The starting design was a 121-residue nanobody set against the LytTR-type domain of RcoM, a CO-responsive transcriptional regulator from Rhodospirillum rubrum.

Target: VPLGLGETTEFVDTAGVIYLEADGHYSRVHTAFGHSFCPLALAELERRLDPDQFLRVHRSYIVALAHVRAFRKRESGGLLVMDTGAGDLVPIGRAQVTRLRGLLAI

Starting design: EVQLVESGGGLVKPGGSLRLSCAASGFTISNAYLAWFRQAPGKEREFVSAISDVGSAAYVDSVKGRFTISRDNAKNSLYLQMNSLRAEDTAVYYCAAFLIRARGFSMRSYWGQGTLVTVSS

The predicted pose of the binder on its target:
């Protein structure tokens, strides 16, 4: 939980976004320092974000391509290791693996 | 200097009502998404209600029908009317504002200091 005793301000810009996660009608924005609430749903975020930099890899996740550390192949789709401190694992659907490989030239 | 200042918390009996206010200064709320969160002792901060820049409201299921969020852009203020209060509503309530620019992704989140609501017989 944020230590919001009194006034607290958080700043997140495009370069700081590692991945975005659905949270009901809203989103959780993951950065190197933790996560923050975002009042926009993933569908709206997908429309706003640069498709050359961000990819909707799963119904519940959008990832920043520059922050994908590794891809672990699975029988159907896979797991992305994100560039967070904990090495967060994000699922990627089978349909999106081909797009990811093309965008990352892998 | 951006500030969000909550007021209106206090001690109330079960079944009672309180109206929380959040006064914003240093920015205009008209383009902001606004929300109330709460944090009970020993628990994580949880979402209570949000209201979009165009007035669409959402609520966590446990407060639907009892709480009403509203905004008054002319007074630069956010409100939460809390009716039929229950012991489990006891928490510090936080006002939050989210400014999100349309080009690229840039989000600024502002949080108030919180106001304590205690529901106890």

Every structure and binding outcome here was computed, and none was measured. Numbering runs sequentially along each chain, without an antibody scheme.

The binder's Met107, Ser109 and Trp111 paired backbone to backbone with a target strand at Val12, Glu10 and Thr8. Its CDR3 loop also placed Phe105 among hydrophobic target side chains, while binder Tyr33, Phe37, Phe47, Phe98 and Ile100 covered the target's Tyr26, Phe37, Pro39 and Leu40. Each mutant was compared with the working design, the best so far, and its mutations were carried forward only where stated.

The first mutant was Phe105Asp+Tyr110Leu. Phe105 had nestled among target Val12, Val17, Val29, Cys38 and Leu45, and Tyr110 against Thr9. Binding dropped sharply, per the model, and no reliable complex emerged. Burying a charge among greasy residues was probably costly, though the mutations were not separated.

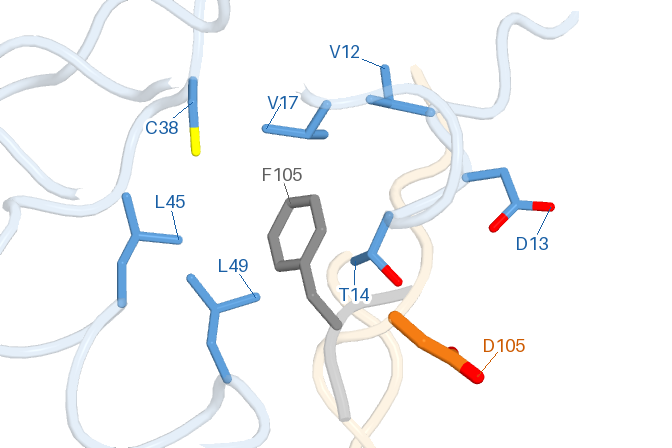
Phe105Asp near target Val12, Val17 and Leu45, with the old side chain gray, the new one orange and target residues blue. In every panel, a dashed line is a polar contact in that particular model; the text follows the consensus of the predictions, so the two can differ.

Ser109Thr changed the residue paired with target Glu10. Predicted affinity improved, and this became the working design. The backbone hydrogen bond was unchanged, so contacts did not explain the gain. Threonine's β-branched side chain favors extended strands and may have steadied the pairing.

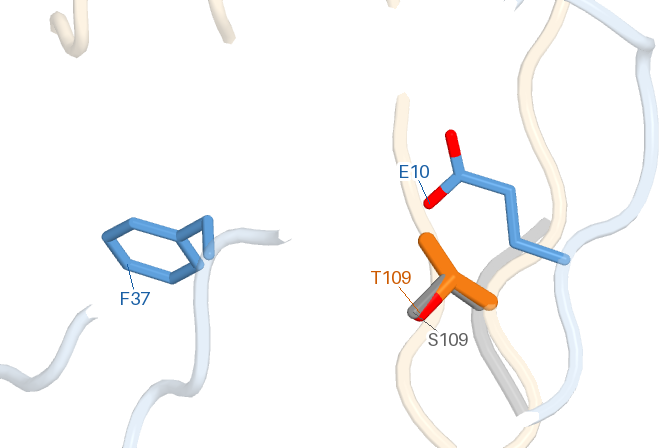
Ser109Thr beside target Glu10 and Phe37.

Ala58Met+Phe105Ile altered a CDR2 residue grazing target Tyr26, along with the ring in the hydrophobic pocket. Computed affinity came out flat. Met58 reached target His25, and Ile105 met pocket residues including Val17, Leu20 and Leu45, suggesting that a nonaromatic hydrophobe could serve there.

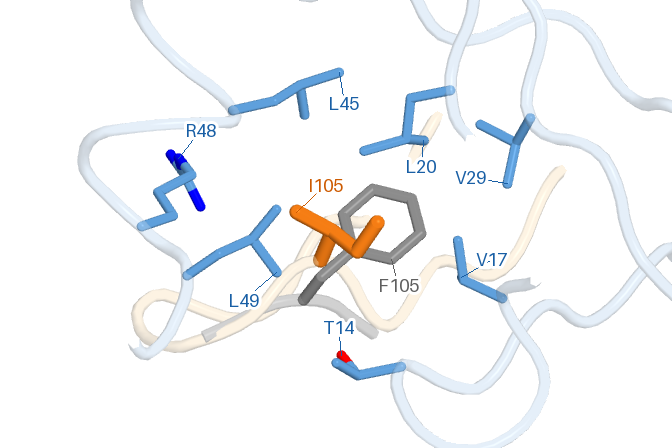
Phe105Ile among target Val17, Leu20, Leu45 and Leu49.

In Ala50Leu+Thr109His, the alanine had brushed target Tyr26 and the threonine had paired with Glu10. Modelled binding fell. Leu50 contacted target Tyr26, Phe37 and Pro39, and His109 added hydrogen bonds, but binder Trp111 lost its backbone bond to target Thr8. The extra contacts may have come at the expense of strand pairing.

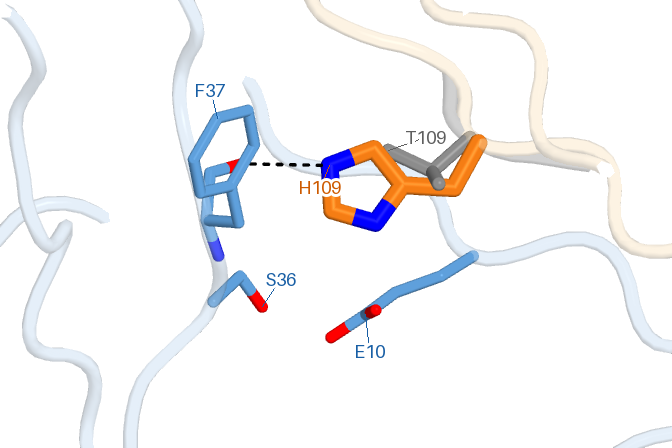
Thr109His with target Glu10, Ser36 and Phe37.

Ala102Leu+Thr109Ser enlarged a residue just reaching target Arg48 and restored serine opposite Glu10. Predicted affinity worsened. Leu102 leaned on Arg48, while binder Arg101 lost its bond to that residue. Undoing the earlier threonine gain was a likely contributor.

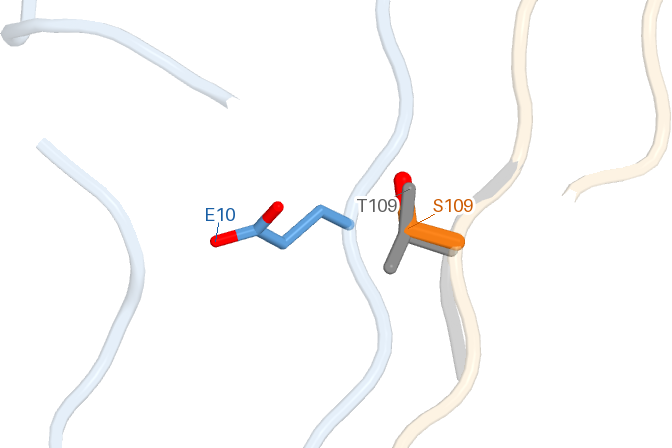
Thr109Ser opposite target Glu10.

Ala58Asn+Ala102Phe replaced alanines lightly touching target Tyr26 and Arg48. Computed affinity stayed level. Asn58 remained peripheral and Phe102 settled on target Leu40 and Arg48, but binder Phe105 slipped from target Val12 and Val29, perhaps offsetting the new packing.

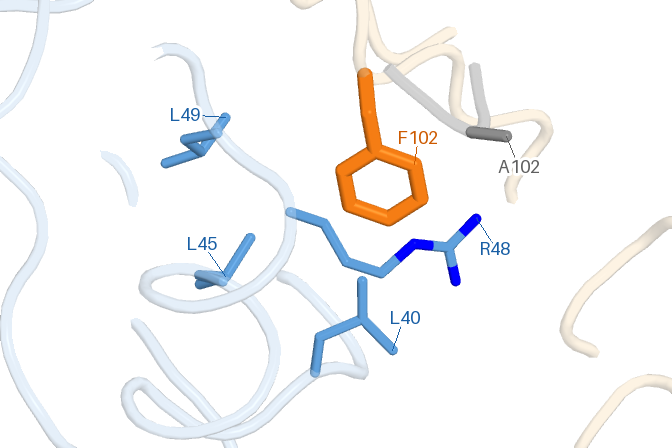
Ala102Phe near target Leu40 and Arg48, with the old binder laid onto the new pose.

Next came Leu99Asp+Met107Glu+Arg108Phe. Leu99 had no steady partner, Met107 had paired with target Val12 and touched Cys38, and Arg108 had skimmed Glu10 and Phe11. Binding fell steeply in the model, which could not place the binder with confidence. The shift toward negative charge plausibly suited neither the nonpolar surface nor a target strand carrying Glu10 and Asp13.

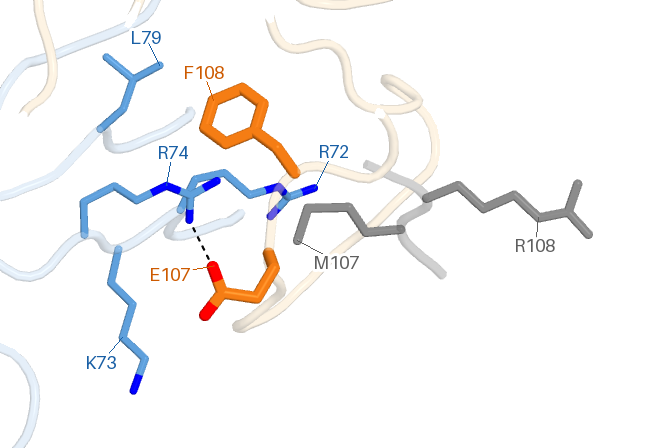
Met107Glu and Arg108Phe with target Arg72, Lys73, Arg74 and Leu79, the old binder overlaid on the new pose.

Gly104Pro+Thr109Gln changed a glycine at the edge of target Arg48 and the partner of Glu10. Expected affinity declined. Pro104 touched target Asp13, Gln109 paired with Thr9 instead of Glu10, and binder Phe105 lost its backbone pairing with target Thr14. The strand seemed to have shifted, though either mutation could have been responsible.

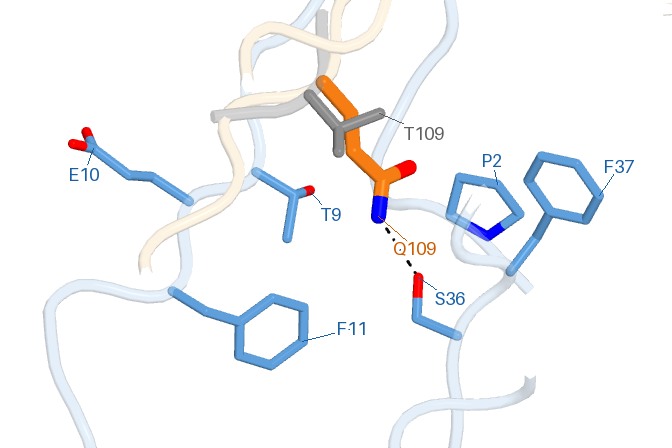
Thr109Gln alongside target Thr9, Glu10 and Ser36.

Gly104Gln changed that same glycine alone. Computed affinity was flat. Gln104 only grazed target Thr14, apparently finding little to hold.

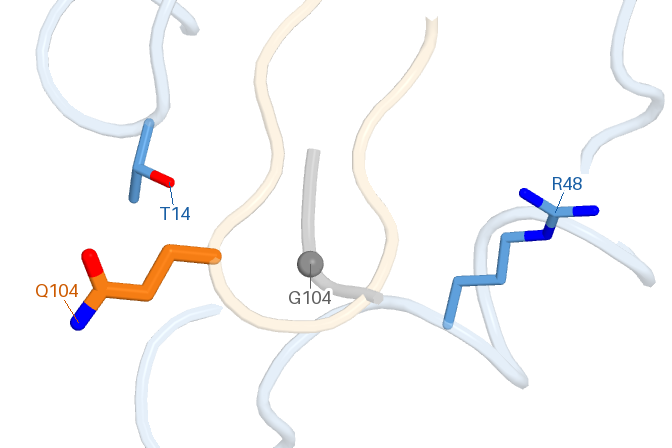
Gly104Gln near target Thr14 and Arg48.

In Phe98Ile+Ala102Phe, the old ring had rested on target Phe37 and Pro39, and the alanine had brushed Arg48. Modelled binding rose slightly, and both mutations were kept. Ile98 retained its partners, while Phe102 spread across target Leu40, Leu45, Arg48 and Leu49. Covering those leucines may have helped, although Phe102 had brought no net gain alongside Asn58.

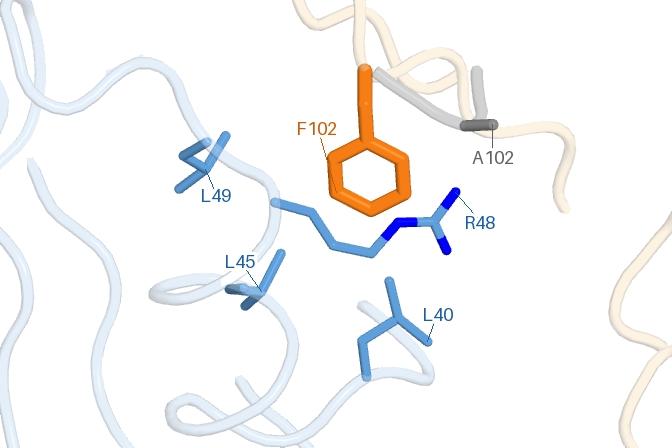
Ala102Phe among target Leu40, Leu45, Arg48 and Leu49, with the old binder superposed on the new pose.

Ser106Ile+Met107Val replaced a serine touching target Phe11 and Asp13 and a methionine now reaching Val29, Phe37 and Cys38. Predicted affinity worsened greatly. Val107 kept its backbone bond but lost that packing, Ile106 made scant contact, and binder Phe105 lost its bonds to target Thr14. Valine was probably too short to stand in for methionine.

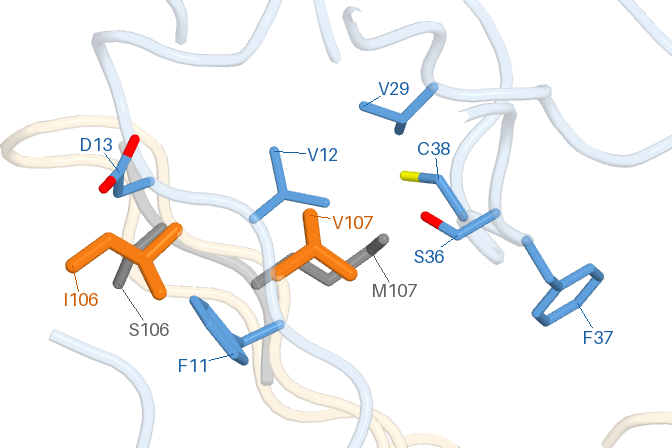
Met107Val and Ser106Ile with target Phe11, Val12, Val29 and Cys38.

Ile98Phe+Met107Leu changed the same methionine and the isoleucine lying on target Phe37 and Pro39. Computed affinity barely moved. Phe98 held the same partners, and Leu107 kept the target Val12 bond and Cys38 contact. Leucine, longer than valine, seemed to reach far enough.

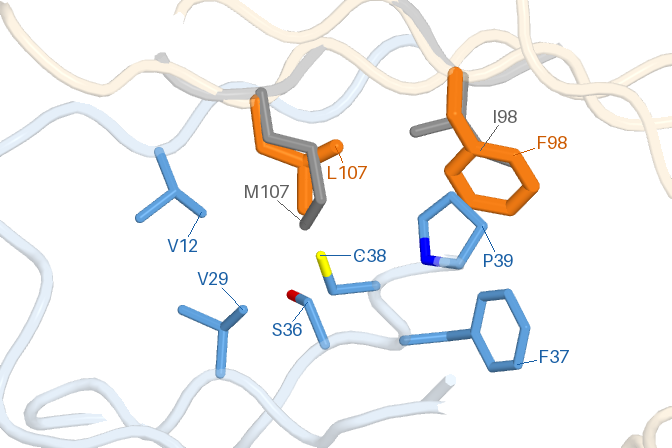
Met107Leu and Ile98Phe with target Val12, Phe37, Cys38 and Pro39.

In Ala58Ile+Leu99Ser+Gly104Pro, the alanine had rested on target Tyr26, the leucine had no lasting contact, and the glycine had skimmed Thr14. Binding rose, per the model, and all three entered the working design. Ile58 met target His25, and binder Arg103 gained hydrogen bonds to the backbone of target Arg48 and Leu49. Ser99 and Pro104 made little or no contact. Proline may have stiffened the loop usefully, a benefit perhaps masked earlier by Gln109.

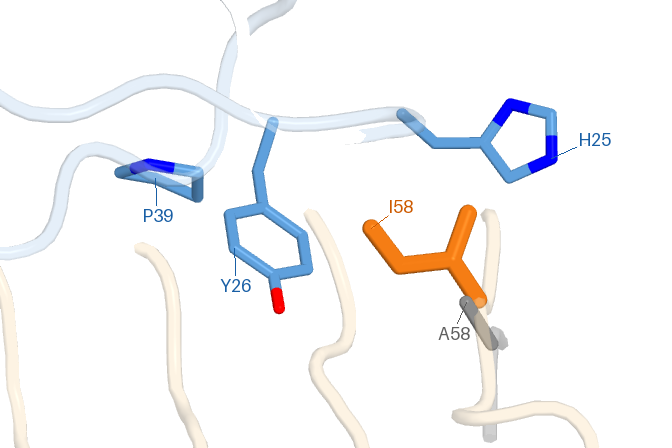
Ala58Ile beside target His25, Tyr26 and Pro39.

Phe105Trp+Arg108Asn changed the ring against target Val17 and Leu49 and the arginine on Phe11. Predicted affinity weakened. Trp105 touched more of the pocket and Asn108 stayed on Phe11, while binder Arg103 lost its new bonds. Tryptophan may have been too bulky, or removing a positive charge near the acidic strand may have hurt.

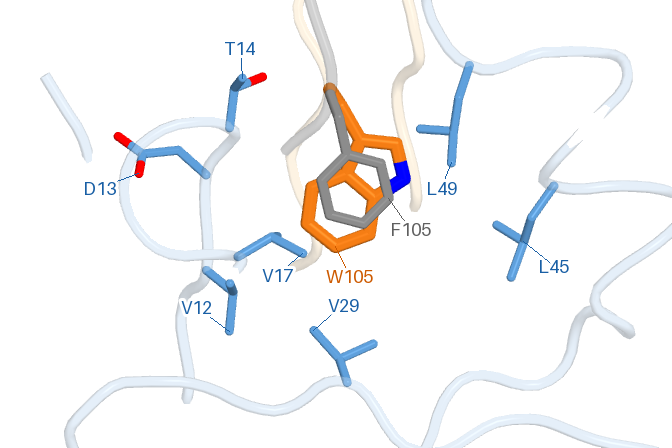
Phe105Trp among target Val12, Val17, Val29 and Leu49.

Ile58Ala trimmed the side chain on target His25. Computed affinity was about level. Ala58 returned to target Tyr26, and binder Arg103 again lost its bonds. Neither those bonds nor Ile58 therefore seemed essential, pointing to Ser99 or Pro104 for the earlier gain.

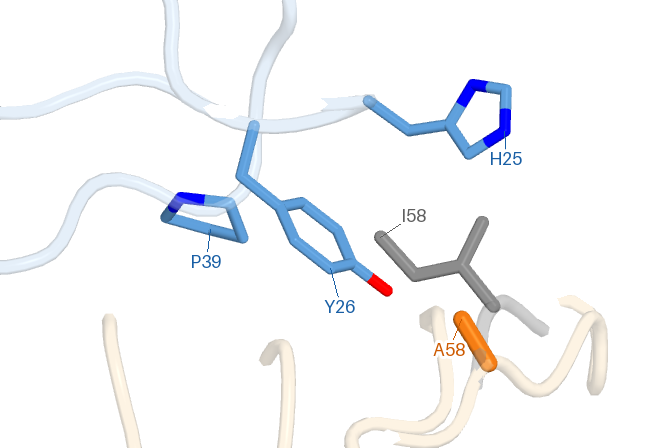
Ile58Ala near target His25 and Tyr26.

Tyr33Gly+Phe102Gln+Phe105His replaced rings lying on target Pro39 and Leu40, on the leucines around Arg48, and against Val17 and Leu49. Modelled binding dropped heavily, leaving no dependable pose. Stripping so much hydrophobic surface was the likely cause, with each mutation's share unknown.

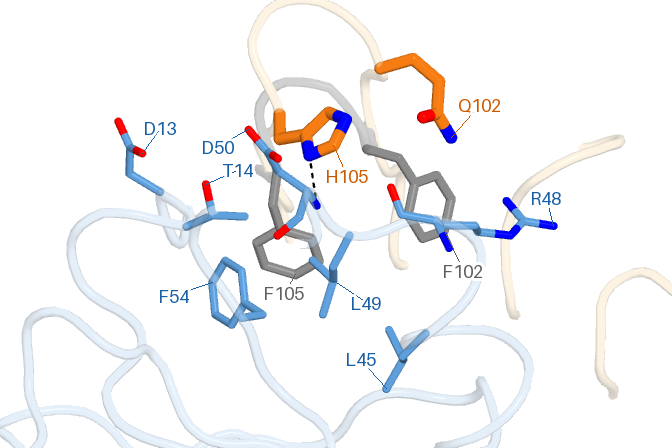
Phe105His and Phe102Gln with target Thr14, Leu45, Arg48 and Leu49.

Pro104His replaced a residue that scarcely reached target Thr14. Expected affinity worsened. His104 was equally peripheral, while binder Ser106 left target Phe11 and binder Arg103 lost its bonds. This supported the idea that proline acted through loop shape.

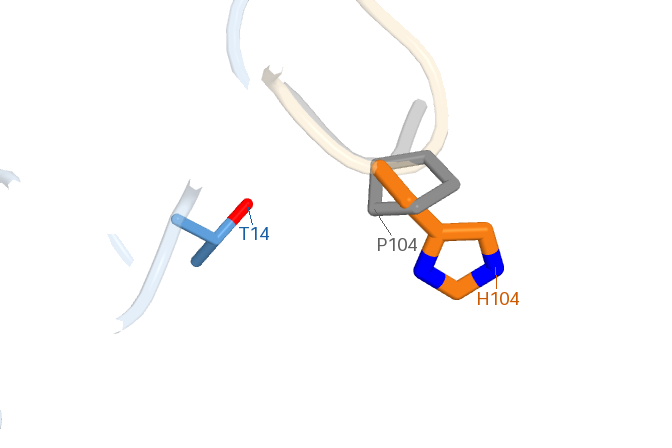
Pro104His beside target Thr14.

Ile58Phe+Ile100Val+Ser106Ile altered residues on target His25, on Pro39 and Leu40, and on Phe11, respectively. Computed affinity came out even. All those contacts survived, and Phe58 added target Tyr26. Tolerance of Ile106 here made Val107 the stronger suspect in their earlier pairing.

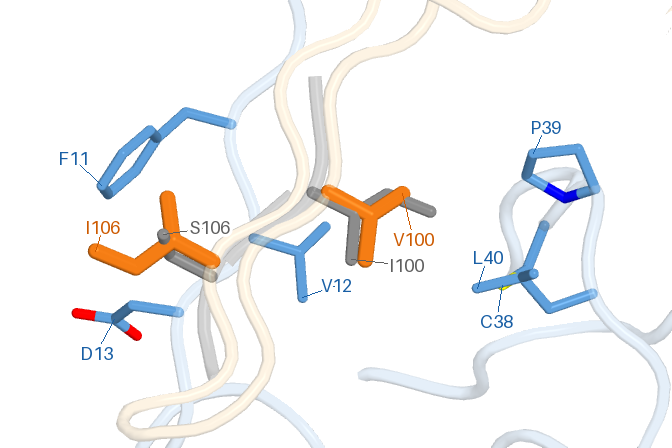
Ile100Val and Ser106Ile with target Phe11, Pro39 and Leu40.

Arg103Tyr replaced the arginine that bonded to the backbone of target Arg48 and Leu49 and lay against Asp50. Binding held steady, per the model. Tyr103 kept only the Arg48 bond, suggesting that a positive charge was unnecessary here.

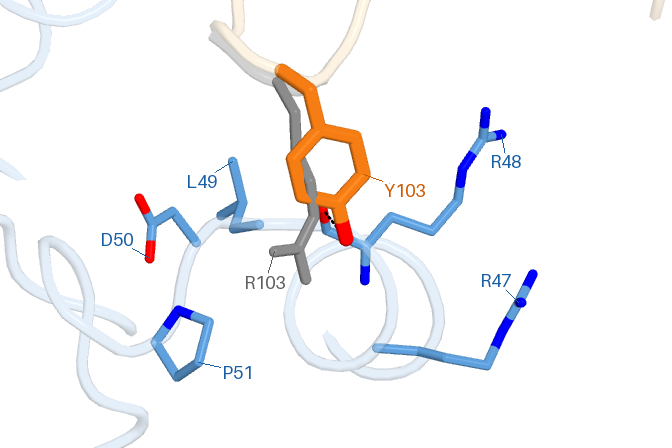
Arg103Tyr near target Arg48, Leu49 and Asp50.

The best design overall carried Ala58Ile+Phe98Ile+Leu99Ser+Ala102Phe+Gly104Pro+Ser109Thr. It was predicted to bind far better than the start, with a confidently modelled interface.

Final design: EVQLVESGGGLVKPGGSLRLSCAASGFTISNAYLAWFRQAPGKEREFVSAISDVGSAIYVDSVKGRFTISRDNAKNSLYLQMNSLRAEDTAVYYCAAISIRFRPFSMRTYWGQGTLVTVSS

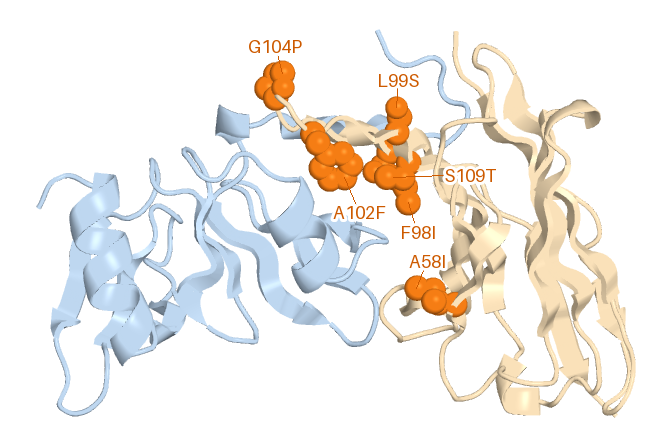
The final complex, with the target pale blue, the binder pale orange and side chains differing from the start as orange spheres.

Taken together, the predictions favored a binder that paired with the target strand from Thr8 to Val12 and covered the hydrophobic surface beside it. On the binder, they preferred threonine at 109, methionine or leucine at 107, and phenylalanine at 105, where isoleucine also seemed acceptable. They favored keeping Tyr33 and hydrophobic residues at 98 and 100 over target Phe37, Pro39 and Leu40, with perhaps a small benefit from binder Phe102 on the nearby leucines. The binder's framework Phe37 and Phe47 also lay in the interface but were never varied. Proline was preferred at 104, probably for loop shape, while 58 and 103 tolerated change. The predictions argued against acidic residues at 105 or 107, histidine or tryptophan at 105, valine at 107 and larger residues at 109, although each of these was seen only alongside other mutations.